# Stepwise replacements in a minibinder for an XRE-family regulator

The target is a transcriptional regulator with an XRE-family HTH domain, from Brevundimonas; the sequence shown may be one domain of it.

Target sequence: MLDTDAIRRRISELGLSQAQVAIACGMTQPHLSKILSNAVKPGKKATSALEAWLSGEKATSTVDQLGRLAARLEATTPAKRMHVMQFLATLERLL

Starting binder, the first working design: SPMEELIEEYVKEFEKLVSELKAPKELKELAVSQLEEVLDIQIKSGELGFAKDIVTTAILILRKGVEKEKREAAAQ

The two are predicted to dock like this:
Amino acid sequence: MLDTDAIRRRISELGLSQAQVAIACGMTQPHLSKILSNAVKPGKKATSALEAWLSGEKATSTVDQLGRLAARLEATTPAKRMHVMQFLATLERLL
Amino acid sequence: SPMEELIEEYVKEFEKLVSELKAPKELKELAVSQLEEVLDIQIKSGELGFAKDIVTTAILILRKGVEKEKREAAAQ
């Protein structure tokens, strides 16, 4: 059973927003808010993600995330791949 | 759908991060427009997981850029 009080305390201790925690756990901020207020029961994926976050394990690293995207780009059509690569190039220009 | 709602929340976070960067307005608008286009293509083709991976990766990239700008500003 998920300990929502412990999660709220940890968020406060770290000075994080619910949005930051929600992104780290792969869910929307409104969904996290409902879970933390006990308005909905979290599913297995949400429970596991929040328990892992609470235990101090890191969420998906930047390397793991890029690897997943790269795998999808390799599996998709050339046209879709080009559109995504063009977007990523624009992101680089922003930095 | 719940996945589409999740993706929409990620787009809002992406737009917030873009707004925090020091970049030309035209480039910021292009980035948002291109994200919306690539996400629409994936969503219409039923590739919601791909759409999610695109926007979440973009958020991670931009967050590192925003943190770098803040660190550089504090060092001045």

The structures are computed models, and whether each replacement strengthened, weakened or maintained binding was also judged by computation, not by measurement.

1. The first step was E13→D, in the binder's helix 1, and it was predicted to be tolerated. E13 had rested against the target's I23, while D13 made no lasting contact with the target. Aspartate carries the same negative charge on a shorter side chain, which may be why it fell short. Elsewhere, the binder's V38 lost its contact with the target's V84. The working design was left as it was.

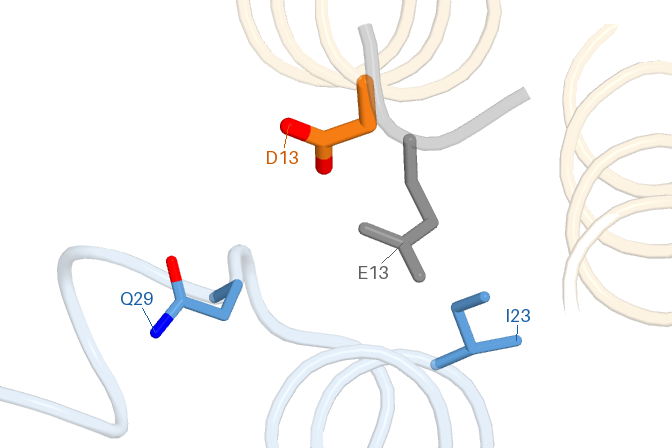
E13→D in the binder, with the target's I23 and Q29; the old side chain is gray, the new one orange and the target's residues blue. The close-ups each come from a single predicted structure, whose polar contacts are dashed; the text counts only contacts that most of the models share.

2. Next came Q34→E, in helix 2, a replacement predicted to be harmless. Q34 had lain against the target's F87 and hydrogen-bonded to its T90. E34 kept both interactions and added a hydrogen bond to the target's Q86. The two side chains are alike in size and both are polar, which probably explains why so little changed. Q34 remained in the working design.

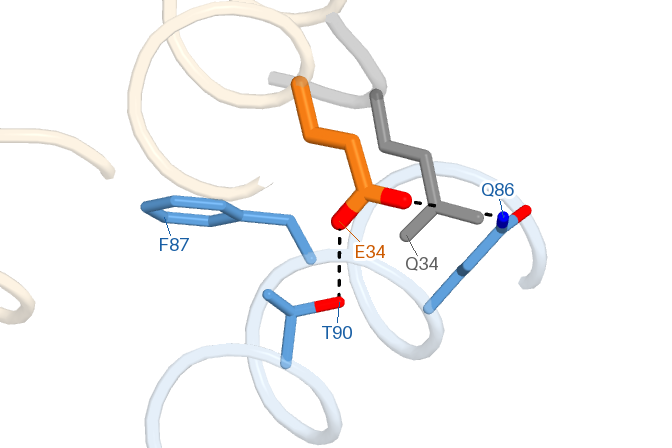
Q34→E in the binder, with the target's Q86, F87 and T90.

3. This step paired L35→W in helix 2 with I54→W in helix 3. Together they were predicted to be severely damaging. L35 had been in contact with the target's F87, and I54 with its V84 and F87. With both tryptophans in place, the model gave no reliable placement for either side chain, so the new contacts cannot be read. Two much larger side chains may simply have been too bulky here, but the pair does not show which one did more harm. Neither was kept.

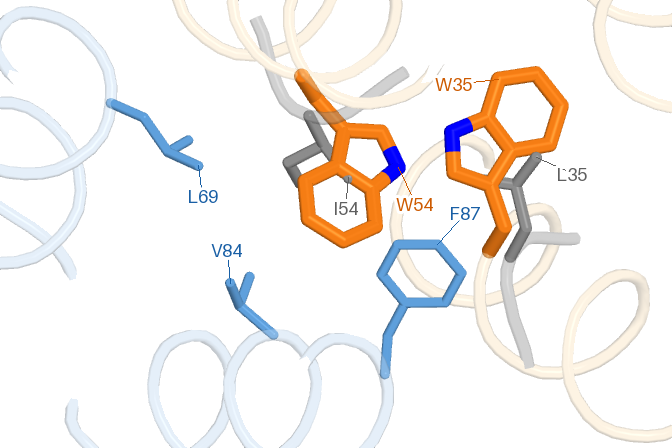
L35→W and I54→W in the binder, with the target's L69, V84 and F87.

4. E5→D in helix 1 was combined with I54→V in helix 3, and the pair was predicted to be tolerated. Position 5 had no lasting contact with the target before or after. V54 still met the target's V84 and F87, as I54 had; valine is only slightly smaller and just as greasy, which likely suits the same spot. The binder's E47 also gained a salt bridge with the target's K80, and F50 a contact with V84. The working design did not change.

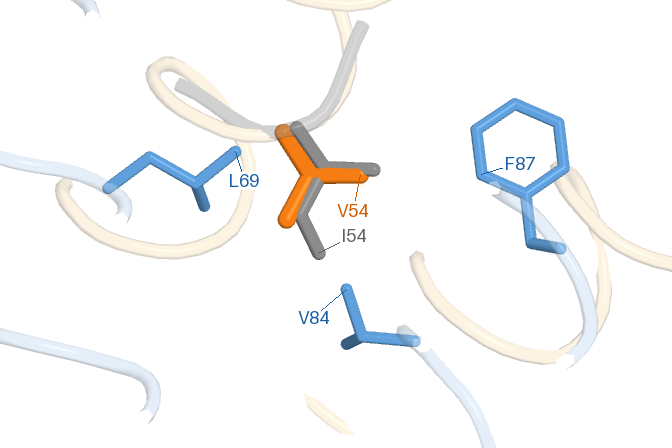
I54→V in the binder, with the target's L69, V84 and F87.

5. Two helix 3 replacements, A58→G + R63→D, were predicted to be advantageous together, and both were carried into the working design. A58 had rested on the target's F87, whereas G58 made only slight contact with L91. R63 had brushed the target's Q20 and I23; D63 instead hydrogen-bonded to S17 and sat against A19. A short, charged side chain may suit the polar S17 well. Y10 of the binder also gained a hydrogen bond to the backbone of the target's M27, along with contacts to M27 and T28, while A31 lost L94. The pair alone does not show which replacement helped.

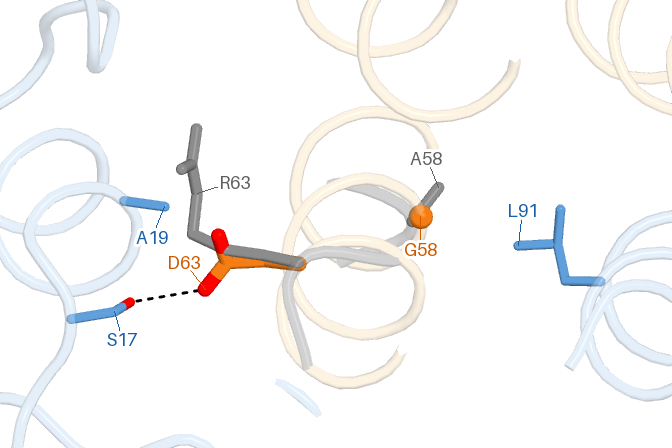
A58→G and R63→D in the binder, with the target's S17, A19 and L91; the old binder is laid onto the new pose.

6. Q34→S in helix 2 was tried with D53→E in helix 3, and the two were predicted to be harmless. S34 lost the hydrogen bond to the target's T90 and touched T90 and F87 only lightly. D53 had formed salt bridges with the target's R68 and R72. E53 kept the one with R68, stayed in contact with R72 and added a hydrogen bond to Q65. Both acids are negatively charged, which plausibly suits these arginines. The working design kept Q34 and D53.

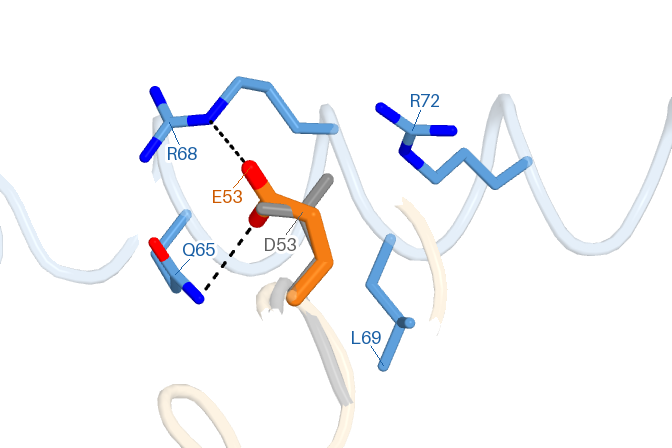
D53→E in the binder, with the target's Q65, R68, L69 and R72.

7. F50→M + I59→V, both in helix 3, were predicted to be strongly harmful. F50 had touched the target's L69, R72, L73 and T76, and M50 lost only L69 from that set. I59 had rested against the target's I23, which the smaller V59 just grazed. The binder's L6 and A31 even gained contacts, with G26 and L94 of the target. These modest shifts do not account for so large a drop, and the two effects cannot be separated. Both replacements were dropped.

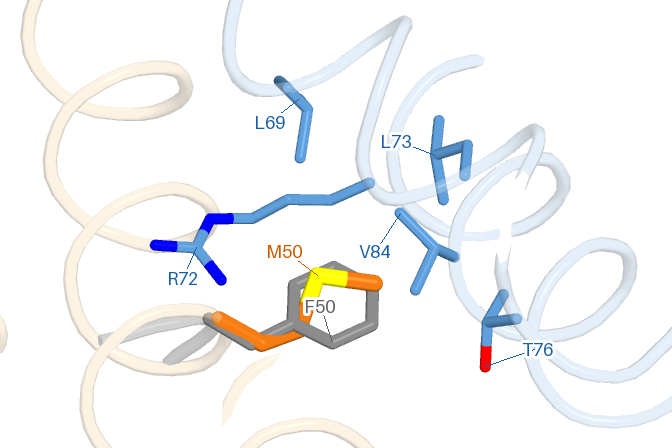
F50→M in the binder, with the target's L69, R72, L73, T76 and V84.

8. E13→R returned to helix 1 and was predicted to be damaging. In the working design, E13 now hydrogen-bonded to the backbone of the target's Q29 and lay against Q29 and P30. R13 held no lasting contact, and the binder's Y10 lost its hydrogen bond to M27 and its contacts with M27 and T28. Swapping a negative charge for a positive one may have undone the arrangement around Q29. New contacts from L6, A31 and L60 did not make up for it. E13 stayed.

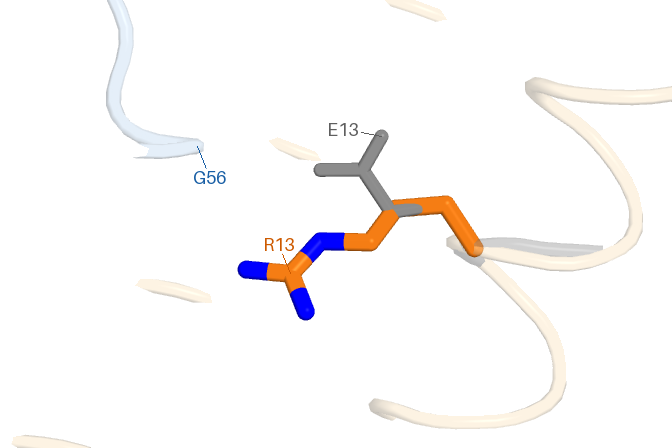
E13→R in the binder, with the target's G56; the old binder is laid onto the new pose.

9. A single replacement in helix 3, D63→T, was predicted to be harmful. D63 had hydrogen-bonded to the target's S17 and rested on A19; T63 touched both only lightly. Threonine is polar but uncharged, so the loss of aspartate's charge may have weakened the interaction with S17. This step isolates position 63 and supports aspartate over threonine there, though it does not compare aspartate with the original arginine. D63 was retained.

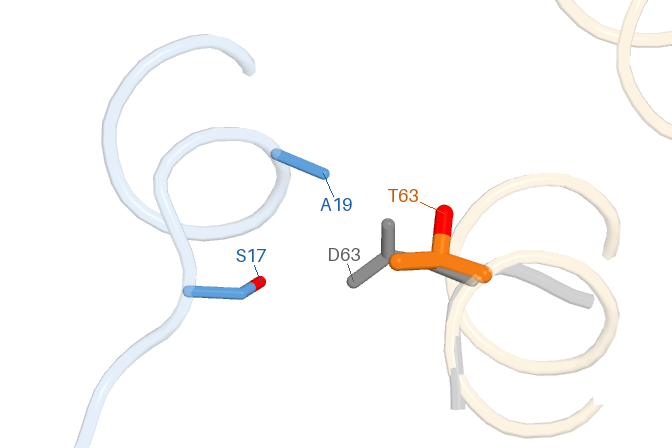
D63→T in the binder, with the target's S17 and A19.

10. E13→N + F14→I, neighbors in helix 1, were predicted to be severely harmful. N13 lost the hydrogen bond to the backbone of the target's Q29 and only skimmed Q29 and P30. F14 had been in contact with the target's F87 and L91, and I14 reached neither steadily. Isoleucine is smaller than phenylalanine and not aromatic, which may have cost contact. The binder's T56 also lost its hydrogen bond to Q65. Since both sites weakened at once, the blame cannot be divided. The working design kept E13 and F14.

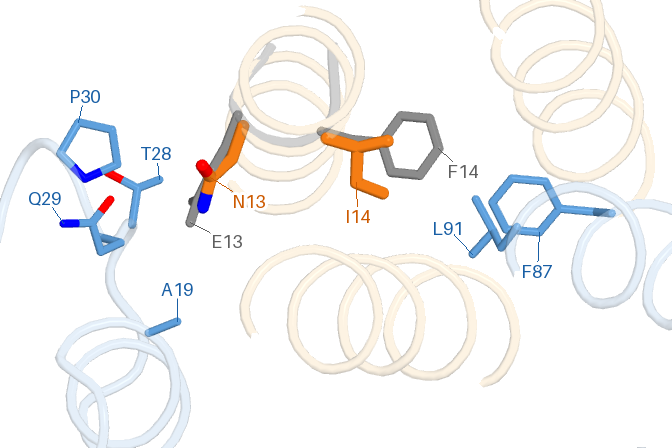
E13→N and F14→I in the binder, with the target's A19, T28, Q29, P30, F87 and L91.

11. Y10→W in helix 1 was paired with F50→L in helix 3, and the pair was predicted to be tolerated. W10 kept the hydrogen bond to the backbone of the target's M27 and the contacts with M27 and T28, trading I23 for G26. Tryptophan is also aromatic and able to hydrogen-bond, which probably eased the exchange. L50 kept only R72 of the four target residues F50 had touched. Any cost at position 50 could have been masked by a gain at position 10. Neither replacement was taken up.

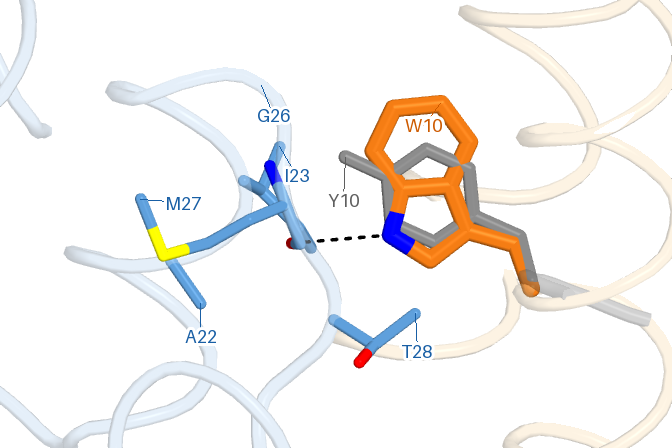
Y10→W in the binder, with the target's A22, I23, G26, M27 and T28.

12. F14→L, tried alone in helix 1, was predicted to be harmless. L14 lost L91 and touched the target's F87 only lightly. Nearby, the binder's V18 and A23 gained contact with L94, and L62 with L91, while I41 lost H83 and I61 lost L91. Leucine is still greasy, and the new neighboring contacts may have offset what phenylalanine gave up. F14 nevertheless stayed in the working design.

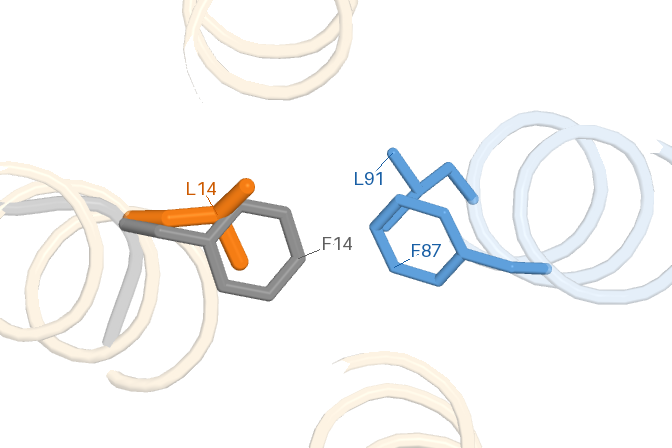
F14→L in the binder, with the target's F87 and L91.

13. V11→A in helix 1 and S45→A in helix 2 were made together and predicted to be tolerated. V11 had no lasting contact with the target, and neither did A11. In this working design S45 only grazed the target's K80, and A45 did the same. With so little contact at either site, there was probably little to lose. The working design went on unchanged.

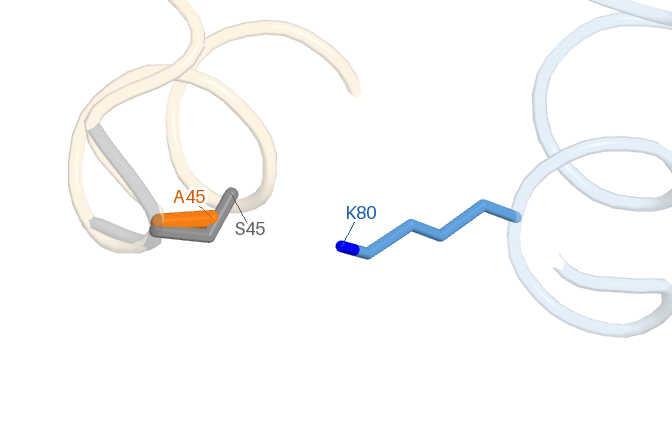
S45→A in the binder, with the target's K80.

14. E13→Y, another replacement in helix 1, was predicted to be damaging. Y13 still hydrogen-bonded to the target's Q29, though no longer to its backbone, and still lay against Q29 and P30. L6 even gained a contact with G26. The contacts therefore explain little. One possibility is that the negative charge itself matters, since aspartate kept it and was tolerated in the first step, while arginine and tyrosine did not. E13 was kept.

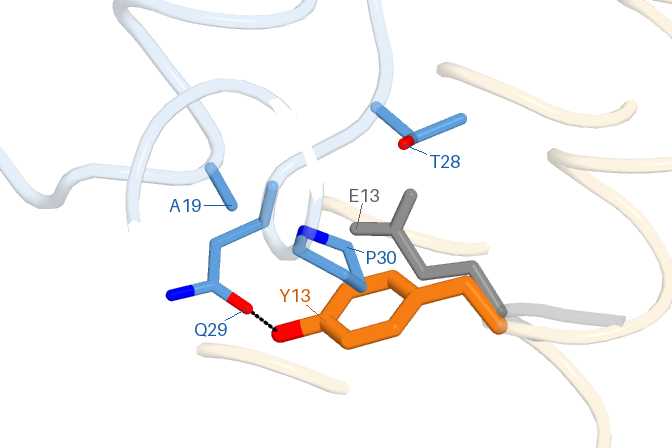
E13→Y in the binder, with the target's A19, T28, Q29 and P30.

15. I61→L, in helix 3, was predicted to be harmless. I61 had rested against the target's L91; L61 touched L91 and L95 only lightly, and the binder's L21 lost its contact with L94. Leucine and isoleucine are equal in size and similarly greasy, which may be why the exchange mattered so little. I61 remained in place.

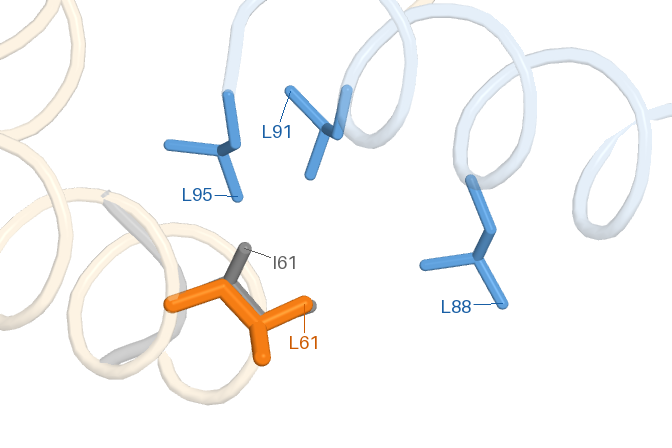
I61→L in the binder, with the target's L88, L91 and L95.

16. E67→R, near the end of helix 3, was predicted to be helpful, and R67 joined the working design. E67 had made no lasting contact with the target, whereas R67 rested against its S17. Arginine's longer side chain may be what allowed it to reach. As this was the only replacement in the step, the predicted gain belongs to it.

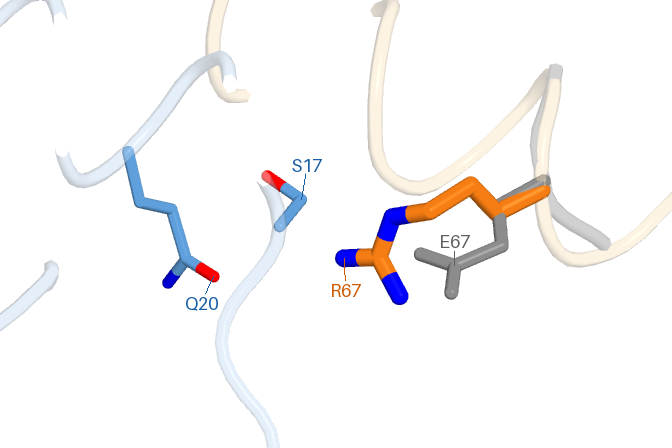
E67→R in the binder, with the target's S17 and Q20.

17. I54→V + R67→K, both in helix 3, were predicted to be severely damaging. V54 again kept the target's V84 and F87, and the same replacement had been tolerated earlier alongside E5→D. K67 merely grazed S17. Lysine is also positively charged, so charge alone may not be enough at position 67. The binder's E13 lost its contact with Q29 and S45 its hydrogen bond to K80, while E47 gained a salt bridge with K80. None of this clearly explains so large a drop. I54 and R67 were both retained.

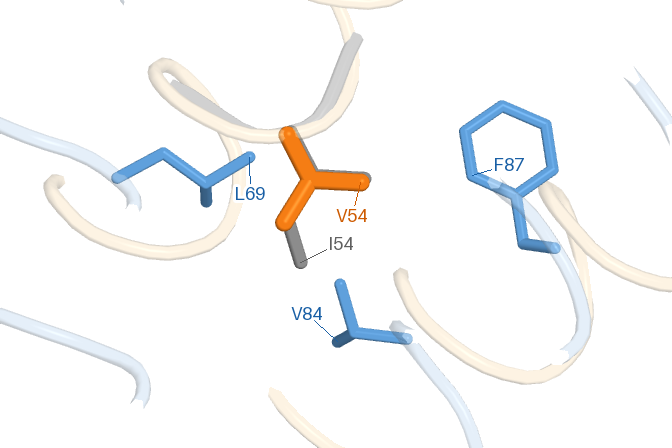
I54→V in the binder, with the target's L69, V84 and F87.

18. F50→V, made alone in helix 3, was predicted to be harmful. F50 had touched the target's L69, R72, L73 and T76, and V50 kept only R72. Valine is much smaller than phenylalanine and probably left part of this greasy surface uncovered. Leucine had shown a similar loss of contact without a predicted penalty, but alongside Y10→W. F50 stayed in the working design.

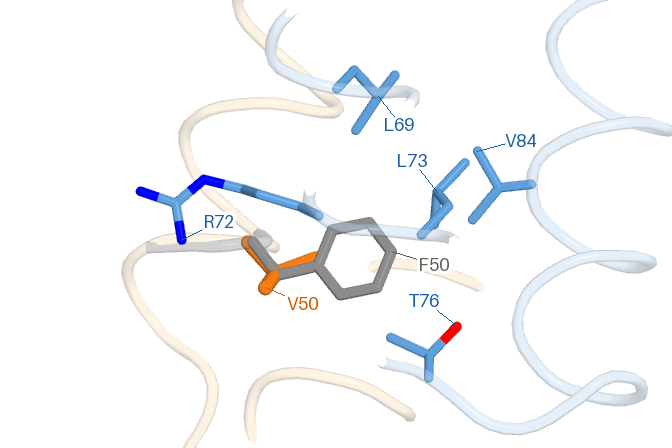
F50→V in the binder, with the target's L69, R72, L73, T76 and V84.

The last working design was the best overall. It carried A58→G, R63→D and E67→R, and was predicted to bind far better than the starting binder.

Final binder: SPMEELIEEYVKEFEKLVSELKAPKELKELAVSQLEEVLDIQIKSGELGFAKDIVTTGILILDKGVRKEKREAAAQ

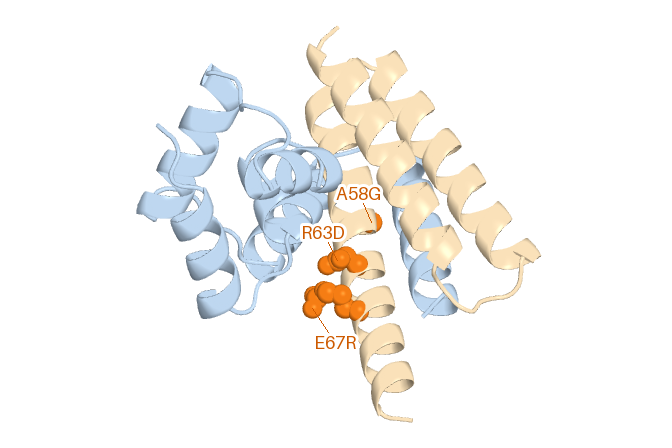
The whole final complex, with the target pale blue, the binder pale orange, and the side chains that differ from the start (G58, D63 and R67) as orange spheres.

What this target wants from a binder, as far as the predictions go, is a greasy core edged with well-placed polar and charged groups. In the core, L35 and I54 of the binder meet the target's F87, and I54 also meets V84. The predictions favor medium-sized greasy side chains there and disfavor tryptophan at both positions together. F50 covers the target's L69, R72, L73 and T76. Phenylalanine is the safest choice, valine is disfavored, and the verdicts on leucine and methionine are clouded by their partners. At position 14, phenylalanine and leucine both appear acceptable.

Around that core, position 53 favors an acid facing the target's R68 and R72, and aspartate and glutamate both seem to serve. Position 13, beside Q29, favors glutamate; arginine and tyrosine are best avoided. Position 10 suits a large aromatic side chain that can hydrogen-bond to the backbone of M27, while position 34 tolerates several polar side chains.

Near the target's S17, the predictions favor aspartate over threonine at position 63 and arginine over glutamate at position 67. Lysine at 67 looks risky, though it was tried only together with I54→V. Glycine at position 58 belongs to the best design, but its own contribution was never isolated.